The target is a bacterial glutaredoxin, a member of a family of small proteins that carry out thiol–disulfide exchange.

Target sequence: MSTQTPEITIYSTAVCPYCVAAKNFLKSKGRTWNEVRIDLDPAEREKMMALTRRTSVPQIFVGEVHVGGYDDMMALHRAGKLEPLFAGQGA

The binder is a nanobody, numbered sequentially along its chain rather than by an antibody scheme.

Starting design: QVQLQESGGGLVQAGGSLRLSCAASGSISSDDAMGWYRQAPGKQREFVAISRDEKTYSAGSVKGRFTISRDNAKNTVYLQMNSLEPEDTAVYYCNVFIEHRLYWGQGTQVTVSA

In silico complex, binder last:
């Protein structure tokens, strides 16, 4: 049985430059994601806001961990902390 | 580490009601989100309801029929399920969101017969 890397979830909207930037970054690292369109599902918007206390997209989860938005993800990347999280080594 | 234990699942006829409970170990603040999700066979896990800061939100498919509530003194969240339909059949999971991390229970089966 193969060991599975954590799934990535992105909360997004149709028109969202930082969502595009986040997706392009993930593609460049060979990663895929599950996308939650909060502009298409009001209950998902309410859930995102309740979970994260944020009203903006993108909001990125790696497995069970909330990374934050695009800037938060890039900060982890610059610190060398994003790759262990992608590999399932994060808390 | 937080541990969650769901209870209250079972078999119920369509139109009936069921109340789920989920007790959390450790201290849970009223500003930590607690919620319910469900997963039917062969489908993705689906949001049902969430409670945080004395506010609640529910998925459209269950709005008006399901009510989430919580007792912070007991670290317990509840899901009152009314007017149940066969399509509500699923394993129901509670979760809590603490310090940027989700924790999940093992789930409780709800089966709604026609």
């Amino acid at each position: 049985m193969s060991t599975q890397t954590p799934e990535i979830t992105i909360y997004s909207t149709a028109v969202c430059p930082y969502c595009v930037a986040a997706k392009n970054f993930l593609k460049s690292k060979g990663r895929t994601w599950n996308e939650v369109r909060i502009d298409l599902d009001p209950a998902e918007r309410e859930k995102m806001m309740a979970l994260t206390r944020r009203t903006s997209v993108p909001q990125i989860f790696v497995g069970e961990v909330h990374v934050g938005g695009y800037d938060d993800m890039m900060a982890l990347h610059r610190a060398g902390k994003l790759e262990p999280l992608f590999a399932g080594q994060g808390a | 580490q937080v541990q969650l234990q769901e209870s209250g699942g079972g078999l119920v006829q369509a139109g009936g009601s069921l109340r789920l409970s989920c007790a959390a170990s450790g201290s849970i603040s009223s500003d930590d989100a607690m919620g319910w999700y469900r997963q039917a066979p062969g489908k993705q896990r689906e949001f049902v309801a969430i409670s945080r800061d004395e506010k609640t939100y529910s998925a459209g498919s269950v709005k008006g029929r399901f009510t989430i509530s919580r007792d912070n003194a007991k670290n317990t969240v509840y899901l009152q399920m009314n007017s149940l339909e066969p399509e509500d059949t699923a394993v129901y999971y509670c979760n809590v969101f603490i310090e940027h991390r989700l924790y999940w229970g093992q789930g409780t089966q709800v089966t709604v017969s026609a």

The site on the target combines a helical face (including Ala43, Glu46, Lys47, Ala50 and Leu51), strand residues (Phe61, Val65 and His66) and loop residues, notably Arg53 and Glu64. The nanobody meets the helical face with CDR2 and its framework, reaches Arg53 from CDR1 and CDR2, and lays CDR3 along the strands.

Every structure and outcome below comes from a computer model, so the effects are plausible predictions that no experiment has checked. Each candidate carries one or two swaps in the binder and is compared with the current lead, initially the starting design.

We begin with Arg52→Lys in CDR2. The arginine hydrogen-bonds to the backbone of target Ala50 and Leu51 and lies against target Arg53, despite their like charges. The candidate is far less likely to bind, by the model, and has no reliable pose. Lysine keeps the charge, but probably cannot replace the flat guanidinium group, which can donate several hydrogen bonds at once.

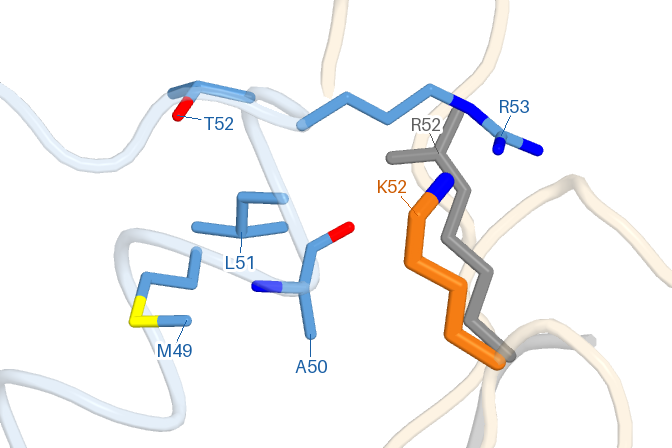
Arg52→Lys, overlaid on the lead's pose near target Ala50, Leu51 and Arg53, with the old side chain gray, the new one orange and target residues blue. Here and below, any dashes link polar atoms that lie close in one sampled model; a bond that most other predictions lack is treated as absent in the text.

Next door, Asp53→Gly alters a CDR2 residue that forms a salt bridge with the target's Arg53. The modelled interface deteriorates, and the binder's placement becomes uncertain. Glycine offers no charge and loosens the backbone, either of which could contribute.

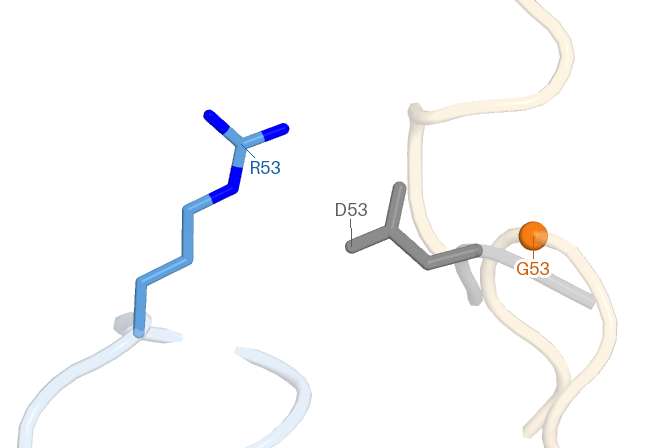
Asp53→Gly beside the target's Arg53.

Ala33→Tyr/Ser58→Pro changes two marginal contacts: Ala33 in CDR1 grazes target Ala50 and Leu51, and Ser58 in CDR2 grazes target Ala43. This is a much poorer predicted binder, without a dependable pose. Tyrosine may crowd the helix or proline may distort CDR2, but the pair cannot tell us which.

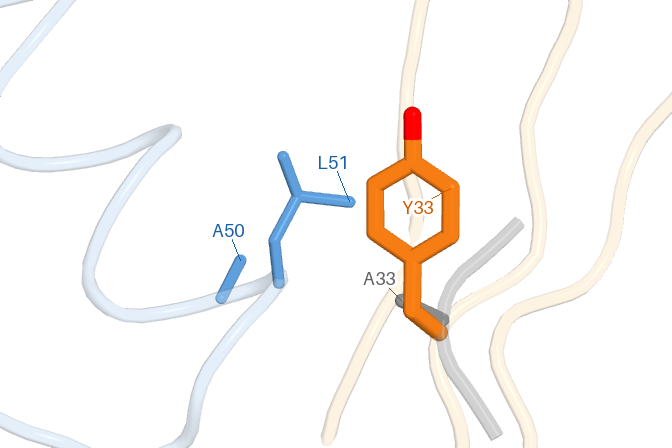
Ala33→Tyr beside target Ala50 and Leu51.

Asp31→Pro acts on CDR1, where the aspartate holds target Arg53 by both a salt bridge and a backbone hydrogen bond. Predicted binding is far weaker, and the model settles on no clear arrangement. Proline removes the charge and constrains the backbone, so it plausibly threatens both interactions.

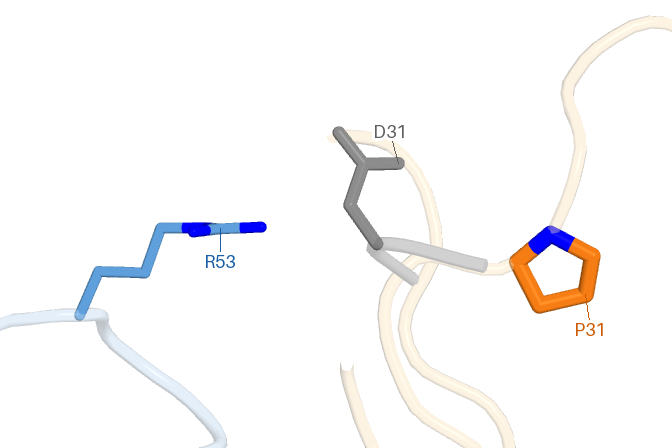
Asp31→Pro, overlaid on the lead's pose, with target Arg53.

In CDR3, Leu102→Gln replaces a residue that rests against target Phe61 and Glu64 and shares a backbone hydrogen bond with the latter. By the score, the result is greatly inferior, and no trustworthy pose emerges. A polar amide is probably a poor partner for the phenylalanine ring.

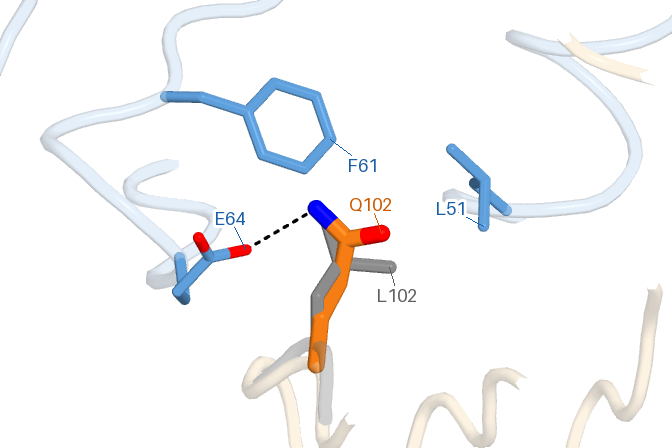
Leu102→Gln among target Leu51, Phe61 and Glu64.

Leu102→Lys puts a positive charge at that same contact with target Phe61 and Glu64. The candidate is much less likely to bind, by the model, which again cannot place it with confidence. Any attraction to the glutamate seems too small to pay for bringing a charge onto a hydrophobic patch.

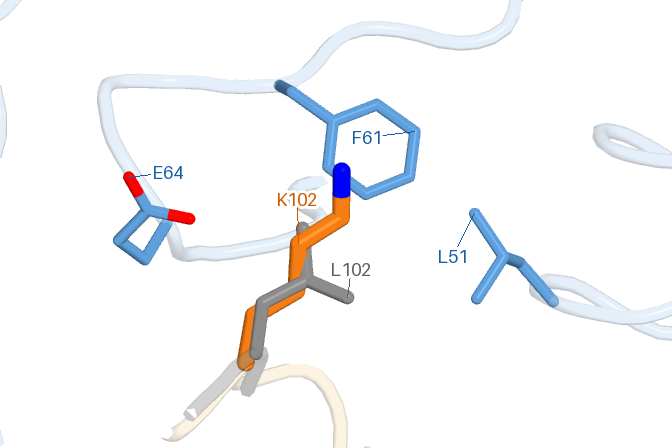
Leu102→Lys with target Leu51, Phe61 and Glu64.

Asp53→Glu lengthens, by one methylene, the CDR2 side chain paired with target Arg53. The modelled interface deteriorates sharply, leaving no well-defined pose. Since glutamate fares badly as well as glycine, charge alone is evidently not enough. Aspartate's short reach or its effect on the loop's shape may matter.

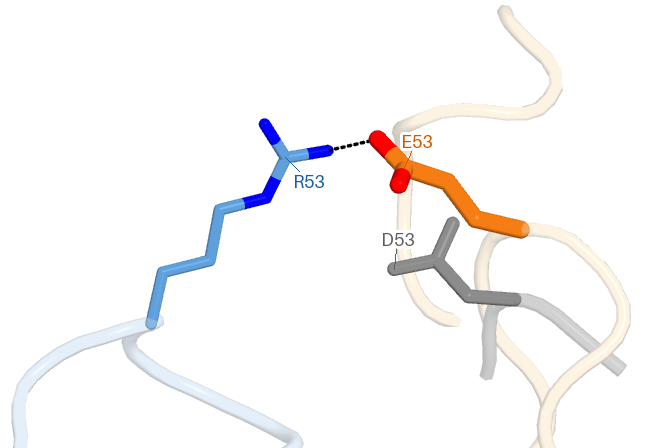
Asp53→Glu next to target Arg53.

Phe97→Met concerns the CDR3 residue that sits against target Leu51, Phe61 and His66. This candidate is a better predicted binder and becomes the current lead. Methionine keeps all three partners, while the binder's Arg101 loses its packing against target Glu64. The contacts do not explain the gain, though a flexible hydrophobic chain may fit this patch more easily than a rigid ring.

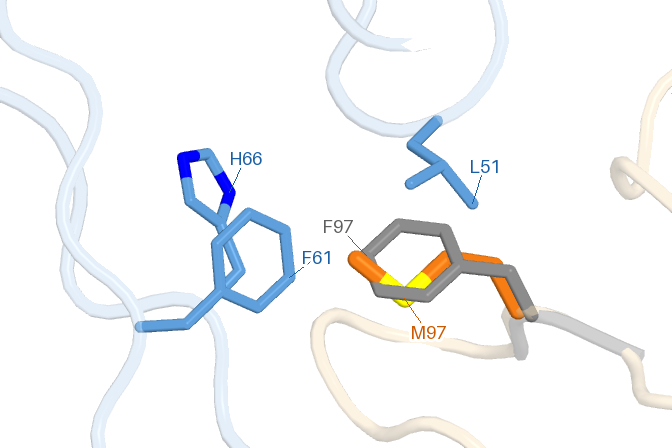
Phe97→Met against target Leu51, Phe61 and His66.

With Met97 in place, Ala33→Gly/Leu102→Phe shrinks one side chain and enlarges another. Ala33 now rests on target Leu51, and Leu102 still meets target Phe61 and Glu64. The pair is predicted to bind far more weakly, with an uncertain pose. A lost methyl contact, an oversized ring or both could be responsible.

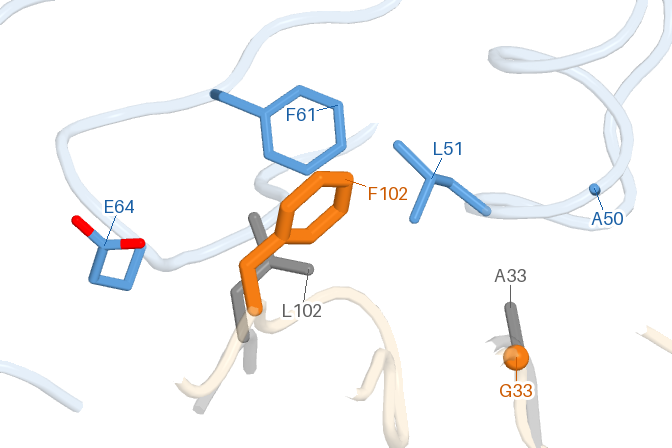
Ala33→Gly/Leu102→Phe, overlaid on the lead's pose, with target Ala50, Leu51, Phe61 and Glu64.

Arg52→Asn/Arg101→Tyr replaces two arginines. Arg52 bonds to the backbone of target Ala50 and Leu51 and leans on target Ala50 and Arg53, whereas Arg101 in CDR3 only brushes target Glu64, Val65, Gly90 and Ala91. The candidate is far inferior by the score. Asn52 retains only the bond to Ala50, and binder Asp31 loses its salt bridge. Tyr101 settles against Glu64 and Val65, and binder His100 gains a hydrogen bond to the backbone of target His66. The losses around target Arg53 may outweigh these additions, which would agree with the lysine result at 52, although neither swap is tested alone.

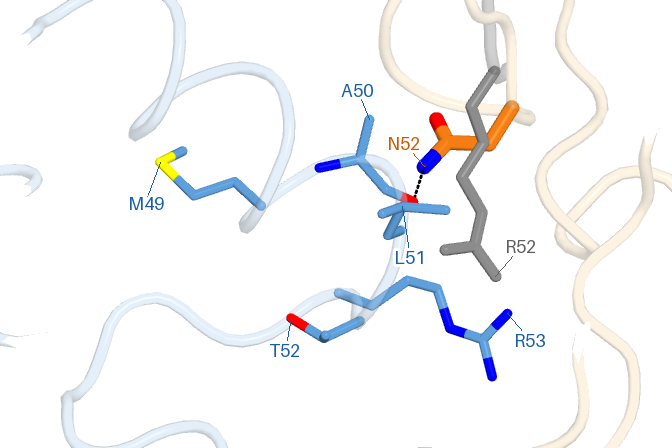
Arg52→Asn near target Ala50, Leu51 and Arg53.

Asp31→Thr/Arg101→His changes the CDR1 partner of target Arg53, along with the same lightly engaged CDR3 arginine. Here the model predicts weaker binding. Thr31 preserves the backbone hydrogen bond but cannot form the salt bridge, and His101 lies against target Glu64 and Ala91. The missing charge pair is a likely cause, though the histidine may share the responsibility.

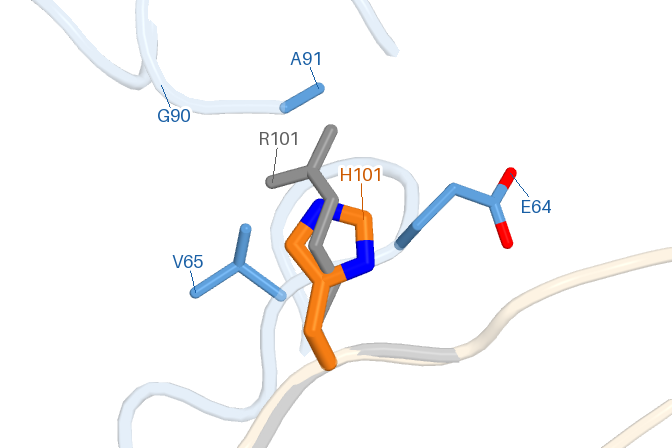
Arg101→His among target Glu64, Val65, Gly90 and Ala91.

Leu102→Met offers target Phe61 and Glu64 another hydrophobic side chain in place of leucine. It makes a poorer predicted binder, even though both packing partners and the backbone bond remain. The setback is smaller than with glutamine or lysine, which suggests that hydrophobicity helps and that leucine's branched shape adds something more.

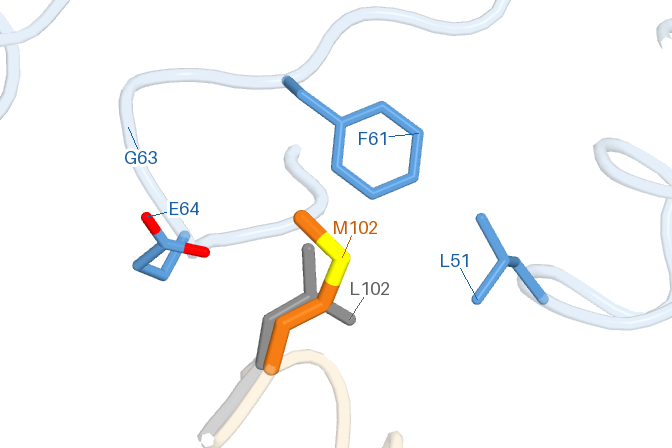
Leu102→Met with target Leu51, Phe61 and Glu64.

Tyr57→Trp/Leu102→Met combines that swap at the Phe61 and Glu64 contact with a larger ring in CDR2, where tyrosine leans on target Glu46. The modelled interface deteriorates severely, and no convincing pose remains. Methionine alone costs less, so tryptophan appears to add to the damage, perhaps by crowding the helix.

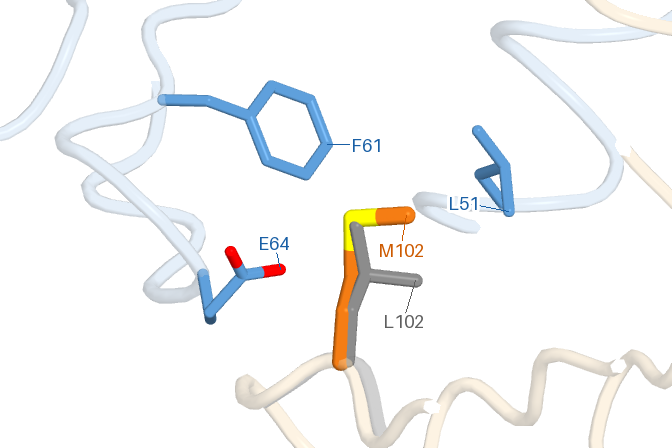
The Leu102→Met swap of this pair, beside target Leu51, Phe61 and Glu64.

Ala59→Ser adds a hydroxyl to a CDR2 residue that only skims target Ala43. The score is essentially unchanged, and the current lead stays. Serine's contact is just as faint, as one might expect of a small change at the rim.

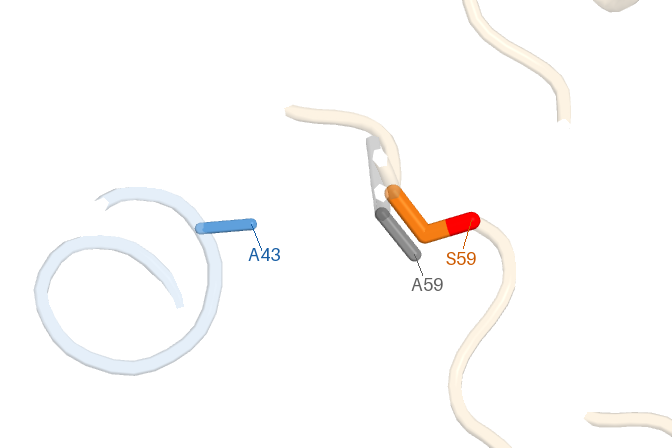
Ala59→Ser near target Ala43.

Ile50→Gln changes a CDR2 side chain nestled against target Lys47, Ala50 and Leu51. The model finds this candidate far less likely to bind. Glutamine keeps only the Ala50 contact, and a new one between binder Arg101 and target Ala91 does not compensate. This part of the helix probably needs a branched, nonpolar partner.

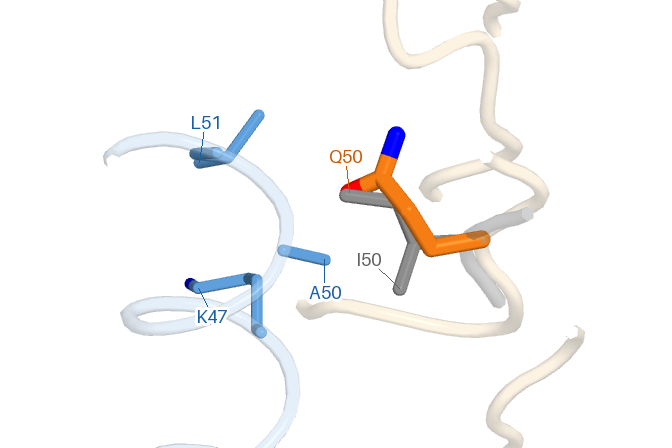
Ile50→Gln facing target Lys47, Ala50 and Leu51.

Asp32→Glu/His100→Asn pairs a CDR1 residue that has no lasting target contact with a CDR3 residue that bonds, backbone to backbone, with target His66. The candidate is superior by the score, and both swaps pass into the current lead. Asn100 keeps the bond and also packs against His66, while Glu32 remains unengaged. The added packing is a plausible explanation, but an indirect effect of Glu32 cannot be excluded.

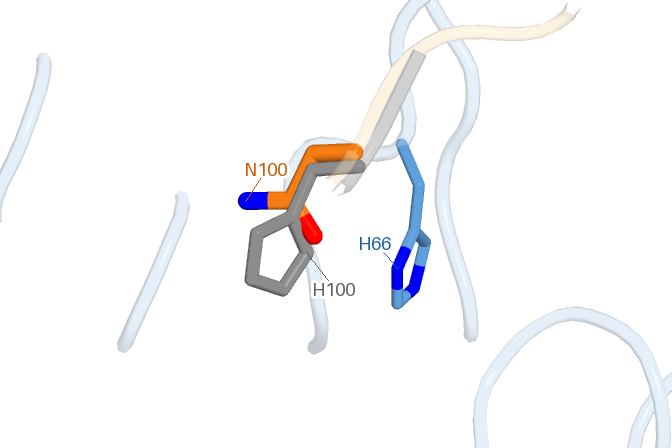
His100→Asn beside target His66.

Tyr57→Thr puts a small side chain where the CDR2 ring now rests on target Glu46 and Ala50. The modelled interface improves, and this swap is kept too. Threonine contacts target Ala43 and Glu46, and the binder's Lys55 gains a salt bridge to Glu46. Removing the ring may give lysine access to the glutamate, a reading consistent with the result for the tryptophan pair.

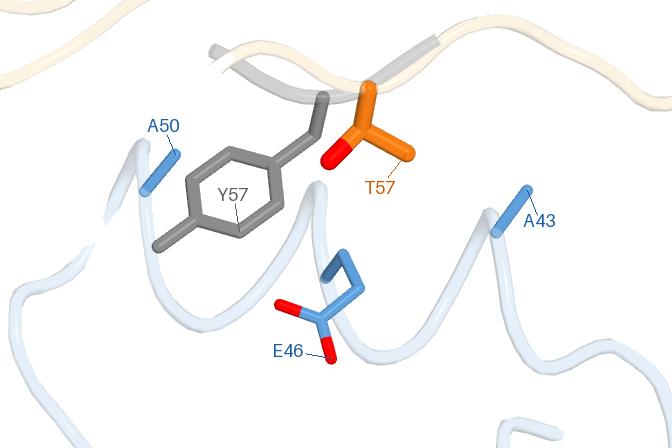
Tyr57→Thr with target Ala43, Glu46 and Ala50.

That candidate is the best overall. It carries Asp32→Glu/Tyr57→Thr/Phe97→Met/His100→Asn, has a confidently modelled interface, and is a far better predicted binder than the starting design.

Final design: QVQLQESGGGLVQAGGSLRLSCAASGSISSDEAMGWYRQAPGKQREFVAISRDEKTTSAGSVKGRFTISRDNAKNTVYLQMNSLEPEDTAVYYCNVMIENRLYWGQGTQVTVSA

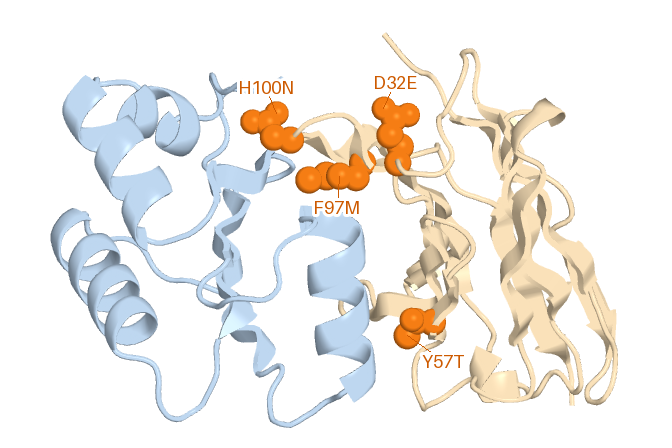
The whole final complex, with the target pale blue, the binder pale orange and the side chains that differ from the start shown as orange spheres.

What does this target want from a binder? Around its Arg53 and the end of the helix, the predictions favor aspartate at binder position 31 for the salt bridge and arginine at 52 to bond with the target backbone. They also favor aspartate at 53 over glycine or glutamate, although its salt bridge is not among the final design's contacts. Along the helix, they favor nonpolar Ile50 and a small residue at 57, with Lys55 pairing with target Glu46. Binder Ala33, Tyr37 and Phe47 complete that face, the last two untested.

On the patch formed by target Leu51, Phe61 and His66, the predictions favor flexible Met97 with branched Leu102 alongside. Backbone bonds from binder positions 100 and 102 hold CDR3 to target His66 and Glu64, and framework Trp104 adds a hydrogen bond to Glu64. Asn100 is favored as tested, together with Glu32.

The predictions argue against polar side chains at 50 or 102, proline at 31 and, less certainly, larger rings at 33 or 57. Even conservative swaps fare poorly at 52, 53 and 102, where shape appears to matter alongside charge and hydrophobicity.